# Editing an antibody Fv against a cupin domain protein

The target was a cupin type-2 domain-containing protein from the TACK group.

Target sequence: MLSFQLDSLQSKELSKDVLVRLVHGTELTLNYFELKNQDVKIQFHTHPVEHLVVVLEGKLEFIFETQKLILKKKDCLFVPAKTRHTAQVINGPVKALEIYPAAKDEYYNK

Starting VH and VL, each numbered sequentially: VH: EVQLQQSGAELVKPGASVKLSCTASGFNFTVSVMHWVKQRPEKGLEWIGRILPYNGRTKYDPKFQDKATITADTSSNTAYLQLSSLTSEDTAVYYCAGQEFFALEYWGQGTTLTVSS VL: DIQMTQSPASLSASVGETVTITCRASGNIYGALAWYQQKQGKSPQLLVYNADKLEDGVPSRFSGSGSGTQYSLKINSLQPEDFGSYYCQHSLSSPWTFGGGTKLEIK

Every structure and outcome below reflects a model's prediction of the interface, not a laboratory measurement.

## Step 1: VH F101L + VL Y30V

This pair was flagged as probably binding far more loosely than the starting Fv, which remained the working design. VH F101 had packed against target Q10, S11, K12 and L22, with its backbone hydrogen-bonded to target H24, while VL Y30 had rested on target P48. The mutant could not be placed reliably. Shrinking both aromatics plausibly removed important packing, but their separate costs were unknown.

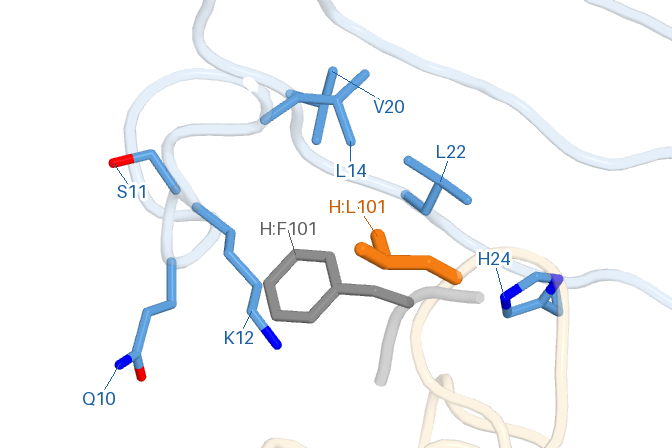
VH F101L near target Q10, K12, L22 and H24, with the old side chain gray, the new one orange and target residues blue. Here and below, any dashes link polar atoms that lie close in one sampled model; the text follows the consensus of the predictions, so the two can differ.

## Step 2: VL L92I

The VL L92I mutant was expected to bind about as well as the working design and was not kept. Leucine had touched target P48, whereas isoleucine touched target Y108, apparently an even trade of hydrophobic contacts.

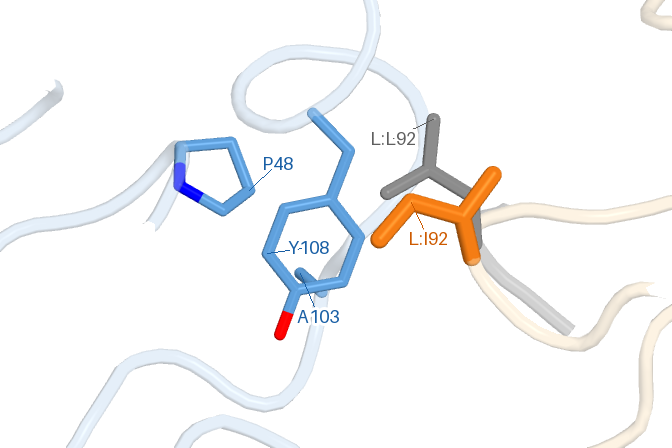
VL L92I with target P48, A103 and Y108.

## Step 3: VH Y54I + VL Y30S + VL Y49V

Per the model, these edits sharply lowered affinity, and they were dropped. VH Y54 had lain against target L2 and G25 and hydrogen-bonded to the target T26 backbone. VL Y30 had covered target P48, and VL Y49 target K12 and L14. No dependable complex emerged, so the loss could not be traced to any one tyrosine.

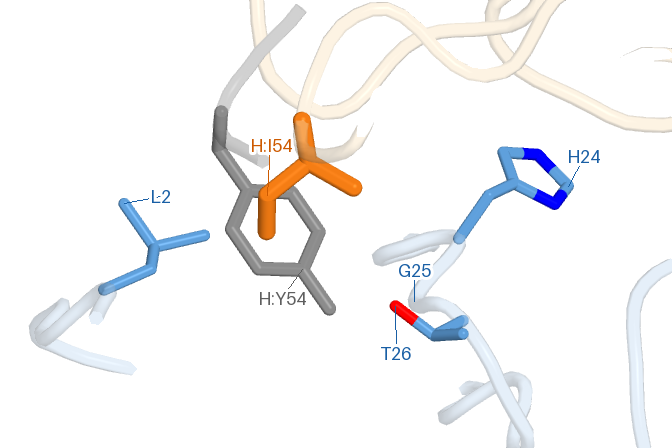
VH Y54I with target L2, G25 and T26.

## Step 4: VH Y54V

Here VH Y54V was evaluated alone, giving a predicted looser binder than the working design, and was discarded. Valine still reached target L2 but lost target G25 and the hydrogen bond to T26, probably because it is short and nonpolar. New contacts elsewhere, including a salt bridge from VH R57 to target E27, did not compensate.

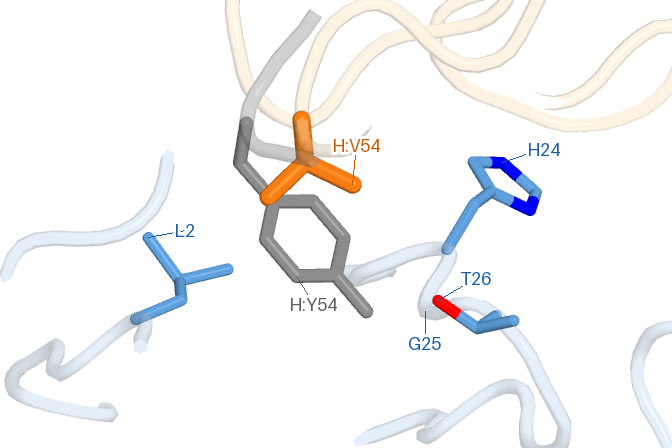
VH Y54V with target L2, G25 and T26.

## Step 5: VL S94G

Relative to the working design, VL S94G left the predicted association essentially unchanged and was not adopted. Serine had only grazed target D105, and glycine only grazed target Y107, so little seemed to depend on this side chain.

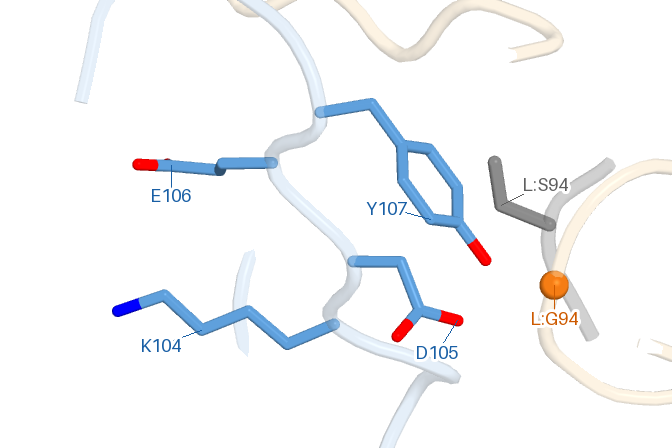
VL S94G with target D105 and Y107.

## Step 6: VH V31I

VH V31I registered as probably tighter than the working design and was carried forward. Both side chains at this CDR-H1 position packed against target L2. Isoleucine's extra carbon may have fitted that leucine more snugly, although no new contact explained the gain.

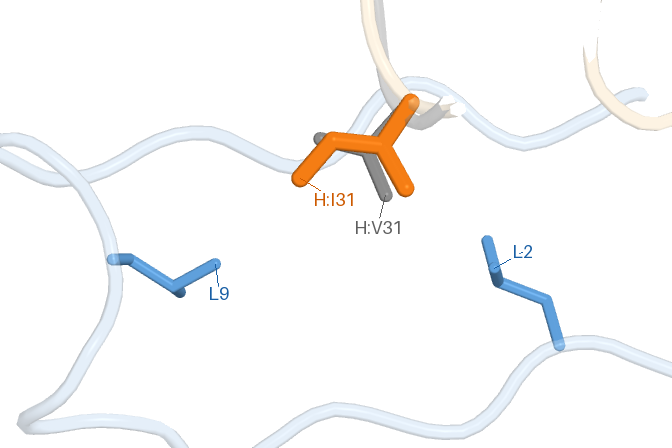
VH V31I with target L2 and L9.

## Step 7: VH Y54F + VH F101W + VH F102L

This mutant was predicted to bind far less avidly than the working design and was rejected. The model found no convincing arrangement for it. VH Y54, previously hydrogen-bonded to target T26, lost its hydroxyl. In CDR-H3, VH F101 grew bulkier, while VH F102, which had covered target L14, V20 and L22, shrank. Together, these seemingly conservative edits may have spoiled a close fit.

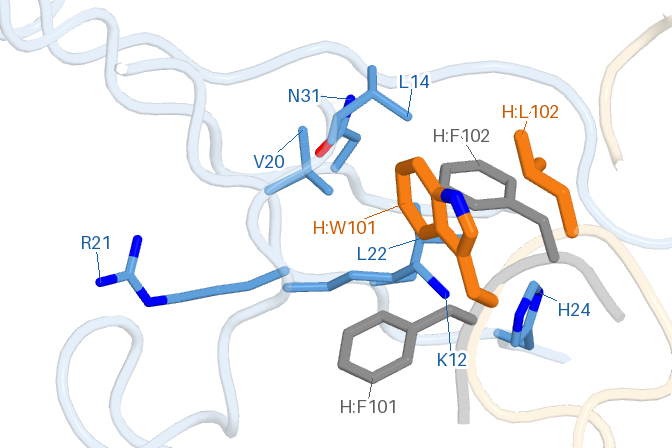
VH F101W + VH F102L with target K12, L14, V20 and L22.

## Step 8: VH Y54T + VH F102Y + VL L92R

According to the model, this combination greatly reduced affinity, so the working design stood. VH T54 merely brushed target L2, VH Y102 lost target V20, and VH E100 and F101 both lost target Q10. VL R92 added target P48, and VH I31 also gained contacts. Shortening VH Y54 and bringing a hydroxyl to a hydrophobic patch were plausible causes, though neither was isolated.

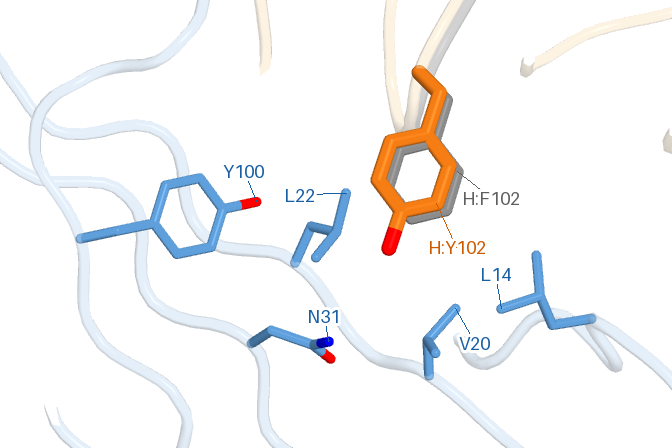
VH F102Y with target L14, V20 and L22.

## Step 9: VH L52H + VH T58S + VL S93V

Evaluated together, these edits gave a predicted tighter binder, which became the working design. VH L52 had touched only target T26. Histidine, a flat ring with polar nitrogens, kept that contact, added target H24 and hydrogen-bonded to the target G25 backbone. VL V93 packed against target K104 and Y108, where serine had made only glancing contacts. VH position 58 had no steady contact either way, so the other two edits seemed the likelier contributors.

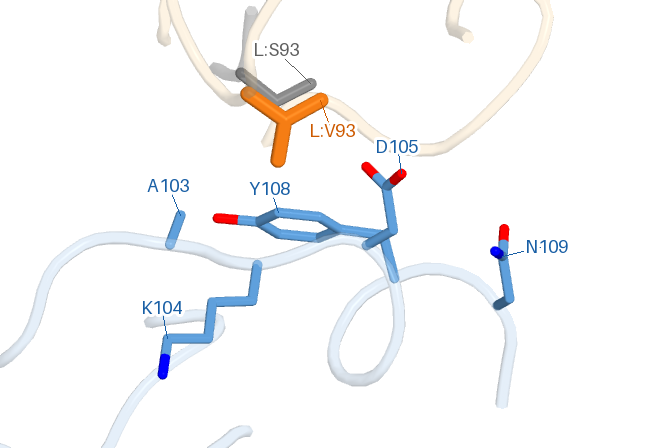
VL S93V with target K104, D105 and Y108.

## Step 10: VH H52V + VL Y49W

Compared with the working design, this pair greatly weakened the modelled association and was dropped. VH V52 touched only target G25, giving up histidine's hydrogen bond and its packing with target H24 and T26. VL W49 retained target K12 and L14. The contacts pointed toward the missing histidine, although tryptophan's bulk could also have hurt.

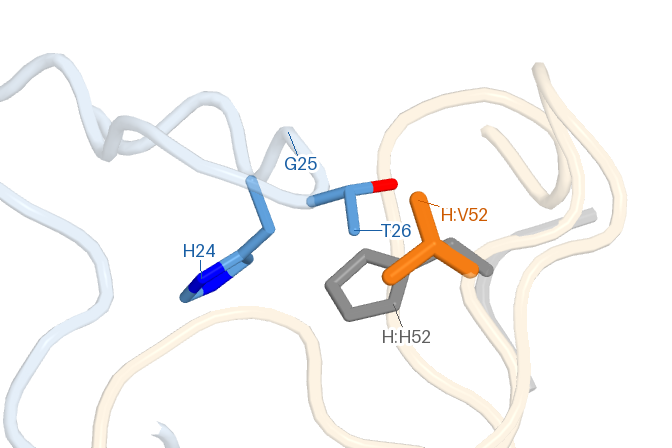
VH H52V with target H24, G25 and T26.

## Step 11: VH Y54F + VH F101N + VL Y30S

These edits were flagged as probably making binding much looser and were not kept. No trustworthy pose remained to inspect. Small polar residues had replaced VH F101, beside target K12 and L22, and VL Y30, beside target P48 and Y108, presumably sacrificing broad packing. The effect of VH Y54F could not be separated.

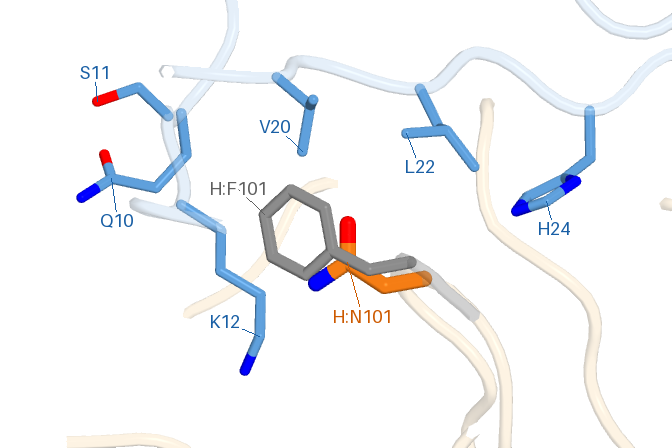
VH F101N with target Q10, K12 and L22.

## Step 12: VH Q99H + VH F101N + VL V93Q

This mutant was expected to bind much less avidly than the working design and was discarded. VH N101 kept the backbone hydrogen bond to target H24 but packed only against target K12. VL Q93 lost valine's packing with target K104 and Y108, while VH position 99 skimmed target H24 as before. A salt bridge gained between VH R50 and target D105 apparently could not offset the lost packing.

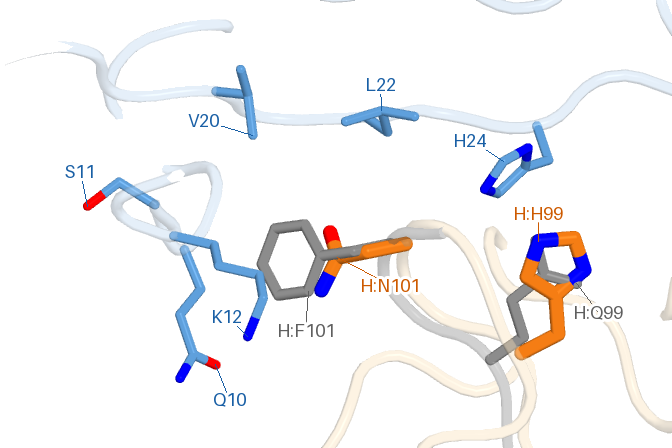
VH F101N + VH Q99H with target K12, L22 and H24.

## Step 13: VH V33N + VH F101Q

Per the model, this pair cut affinity severely, leaving the working design in place. VH V33 had packed against target H24, the residue held by the VH F101 backbone. Amides are costly to bury without partners and may have suited this surface poorly, but the pose was too uncertain to check.

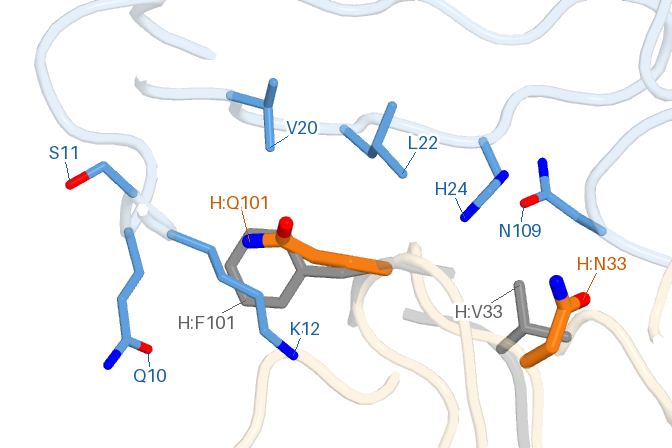
VH F101Q + VH V33N with target K12, L22 and H24.

## Step 14: VL Y49H

The framework edit VL Y49H gave a binder predicted to be about as tight as the working design and was not retained. The smaller ring kept target K12 but lost target L14, suggesting that the latter contact was dispensable here.

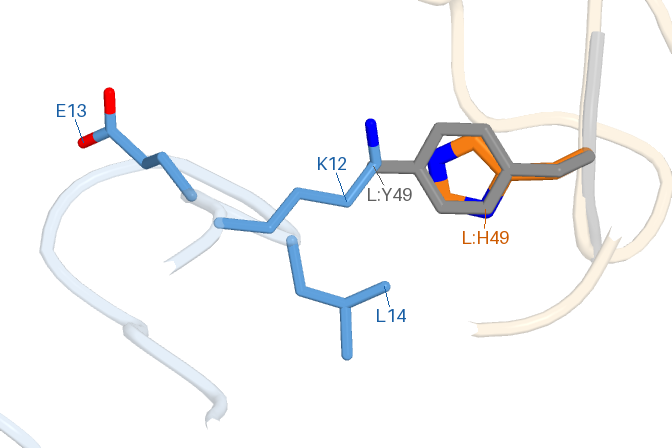
VL Y49H with target K12, E13 and L14.

## Step 15: VH K59F + VL A32K

Relative to the working design, this pair strengthened the computed association, and both edits were carried forward. Neither position had been in steady contact just beforehand. Now VH F59 packed against target T26, and VL K32 reached target P48, presumably through lysine's long hydrocarbon stem. Either or both could have supplied the gain.

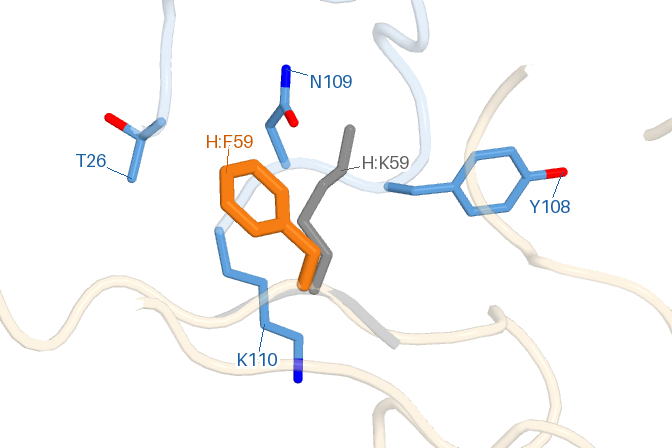
VH K59F with target T26, Y108 and N109.

## Step 16: VH N55F + VH R57S + VH F101L

This set came out as probably far looser than the working design and was rejected. VH F55 gained packing with target L2, G25 and T26, but VH S57 lost the salt bridge to target E27, and VH L101 lost target Q10 and S11. VH I31 also left target L2, and VH H52 left target H24, hinting that the new ring may have displaced its neighbours.

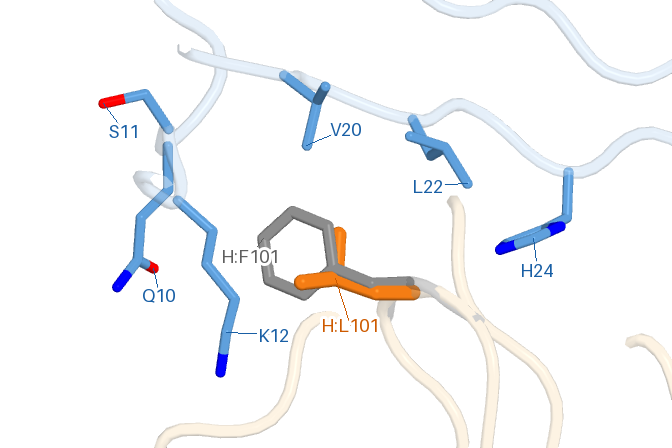
VH F101L with target Q10, S11, K12 and L22.

## Step 17: VH Y54N

The VH Y54N mutant was predicted to bind less avidly than the working design and was dropped. Asparagine kept target L2 and hydrogen-bonded to the target H24 backbone, while VH H52 shifted from target H24 to G25. Like valine earlier, it lost target G25 and T26, suggesting that polarity could not replace tyrosine's reach.

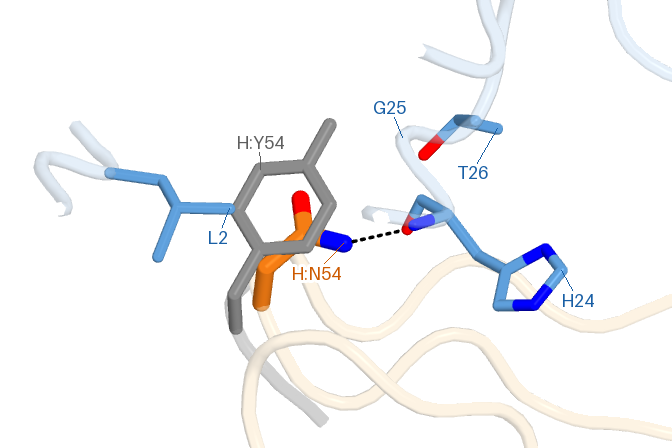
VH Y54N with target L2, H24, G25 and T26.

## Step 18: VH F102P

In the model's view, VH F102P lowered affinity drastically, and it was not kept. Phenylalanine had spanned target L14, V20 and L22, whereas proline scarcely reached L22. Uncovering this hydrophobic patch probably explained the loss, although proline may also have distorted CDR-H3.

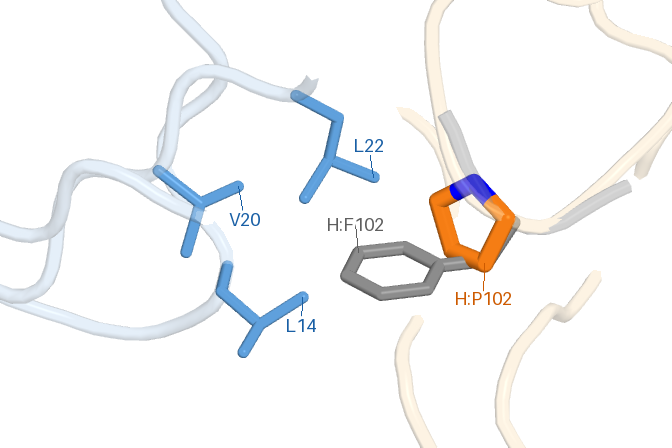
VH F102P with target L14, V20 and L22.

## The final design

The best design carried VH V31I + VH L52H + VH T58S + VH K59F + VL A32K + VL S93V. It was predicted to bind far better than the starting Fv, with a confidently modelled interface.

Final sequences: VH: EVQLQQSGAELVKPGASVKLSCTASGFNFTISVMHWVKQRPEKGLEWIGRIHPYNGRSFYDPKFQDKATITADTSSNTAYLQLSSLTSEDTAVYYCAGQEFFALEYWGQGTTLTVSS VL: DIQMTQSPASLSASVGETVTITCRASGNIYGKLAWYQQKQGKSPQLLVYNADKLEDGVPSRFSGSGSGTQYSLKINSLQPEDFGSYYCQHSLVSPWTFGGGTKLEIK

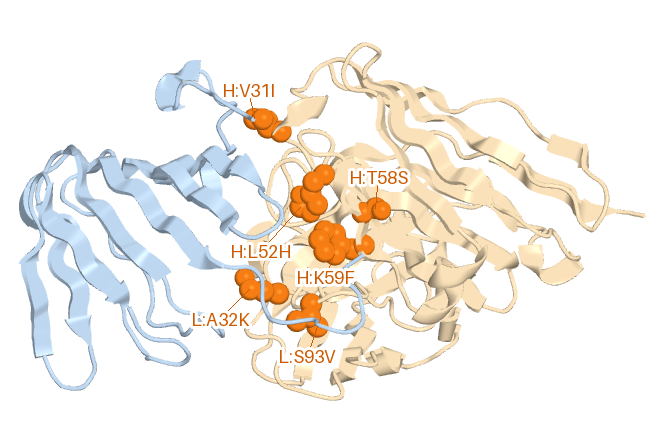
The final complex, with the target pale blue, the binder pale orange and side chains that differ from the start as orange spheres.

## What this target wants from a binder

The predictions favored phenylalanines at VH 101 and 102, covering target Q10 to K12 and the hydrophobic strand residues L14, V20 and L22, with the CDR-H3 backbone hydrogen-bonded to target H24. Every variant that replaced either ring fared far worse, although only VH F102 was ever edited alone.

Around target L2 and H24 to E27, they favored isoleucine over valine at VH 31 and tyrosine at VH 54, both supported by single edits. Histidine at VH 52, phenylalanine at VH 59 and a salt-bridging arginine at VH 57 had support only from combinations, as did VL K32 and VL V93. VL Y30 covered target P48 but was never tested alone, while VL 49, 92 and 94 each tolerated a modest edit.

The changes to avoid, by these predictions, were small or polar replacements for the central aromatics, and even conservative ones made together. Gains came when those rings stayed and the packing around them was extended.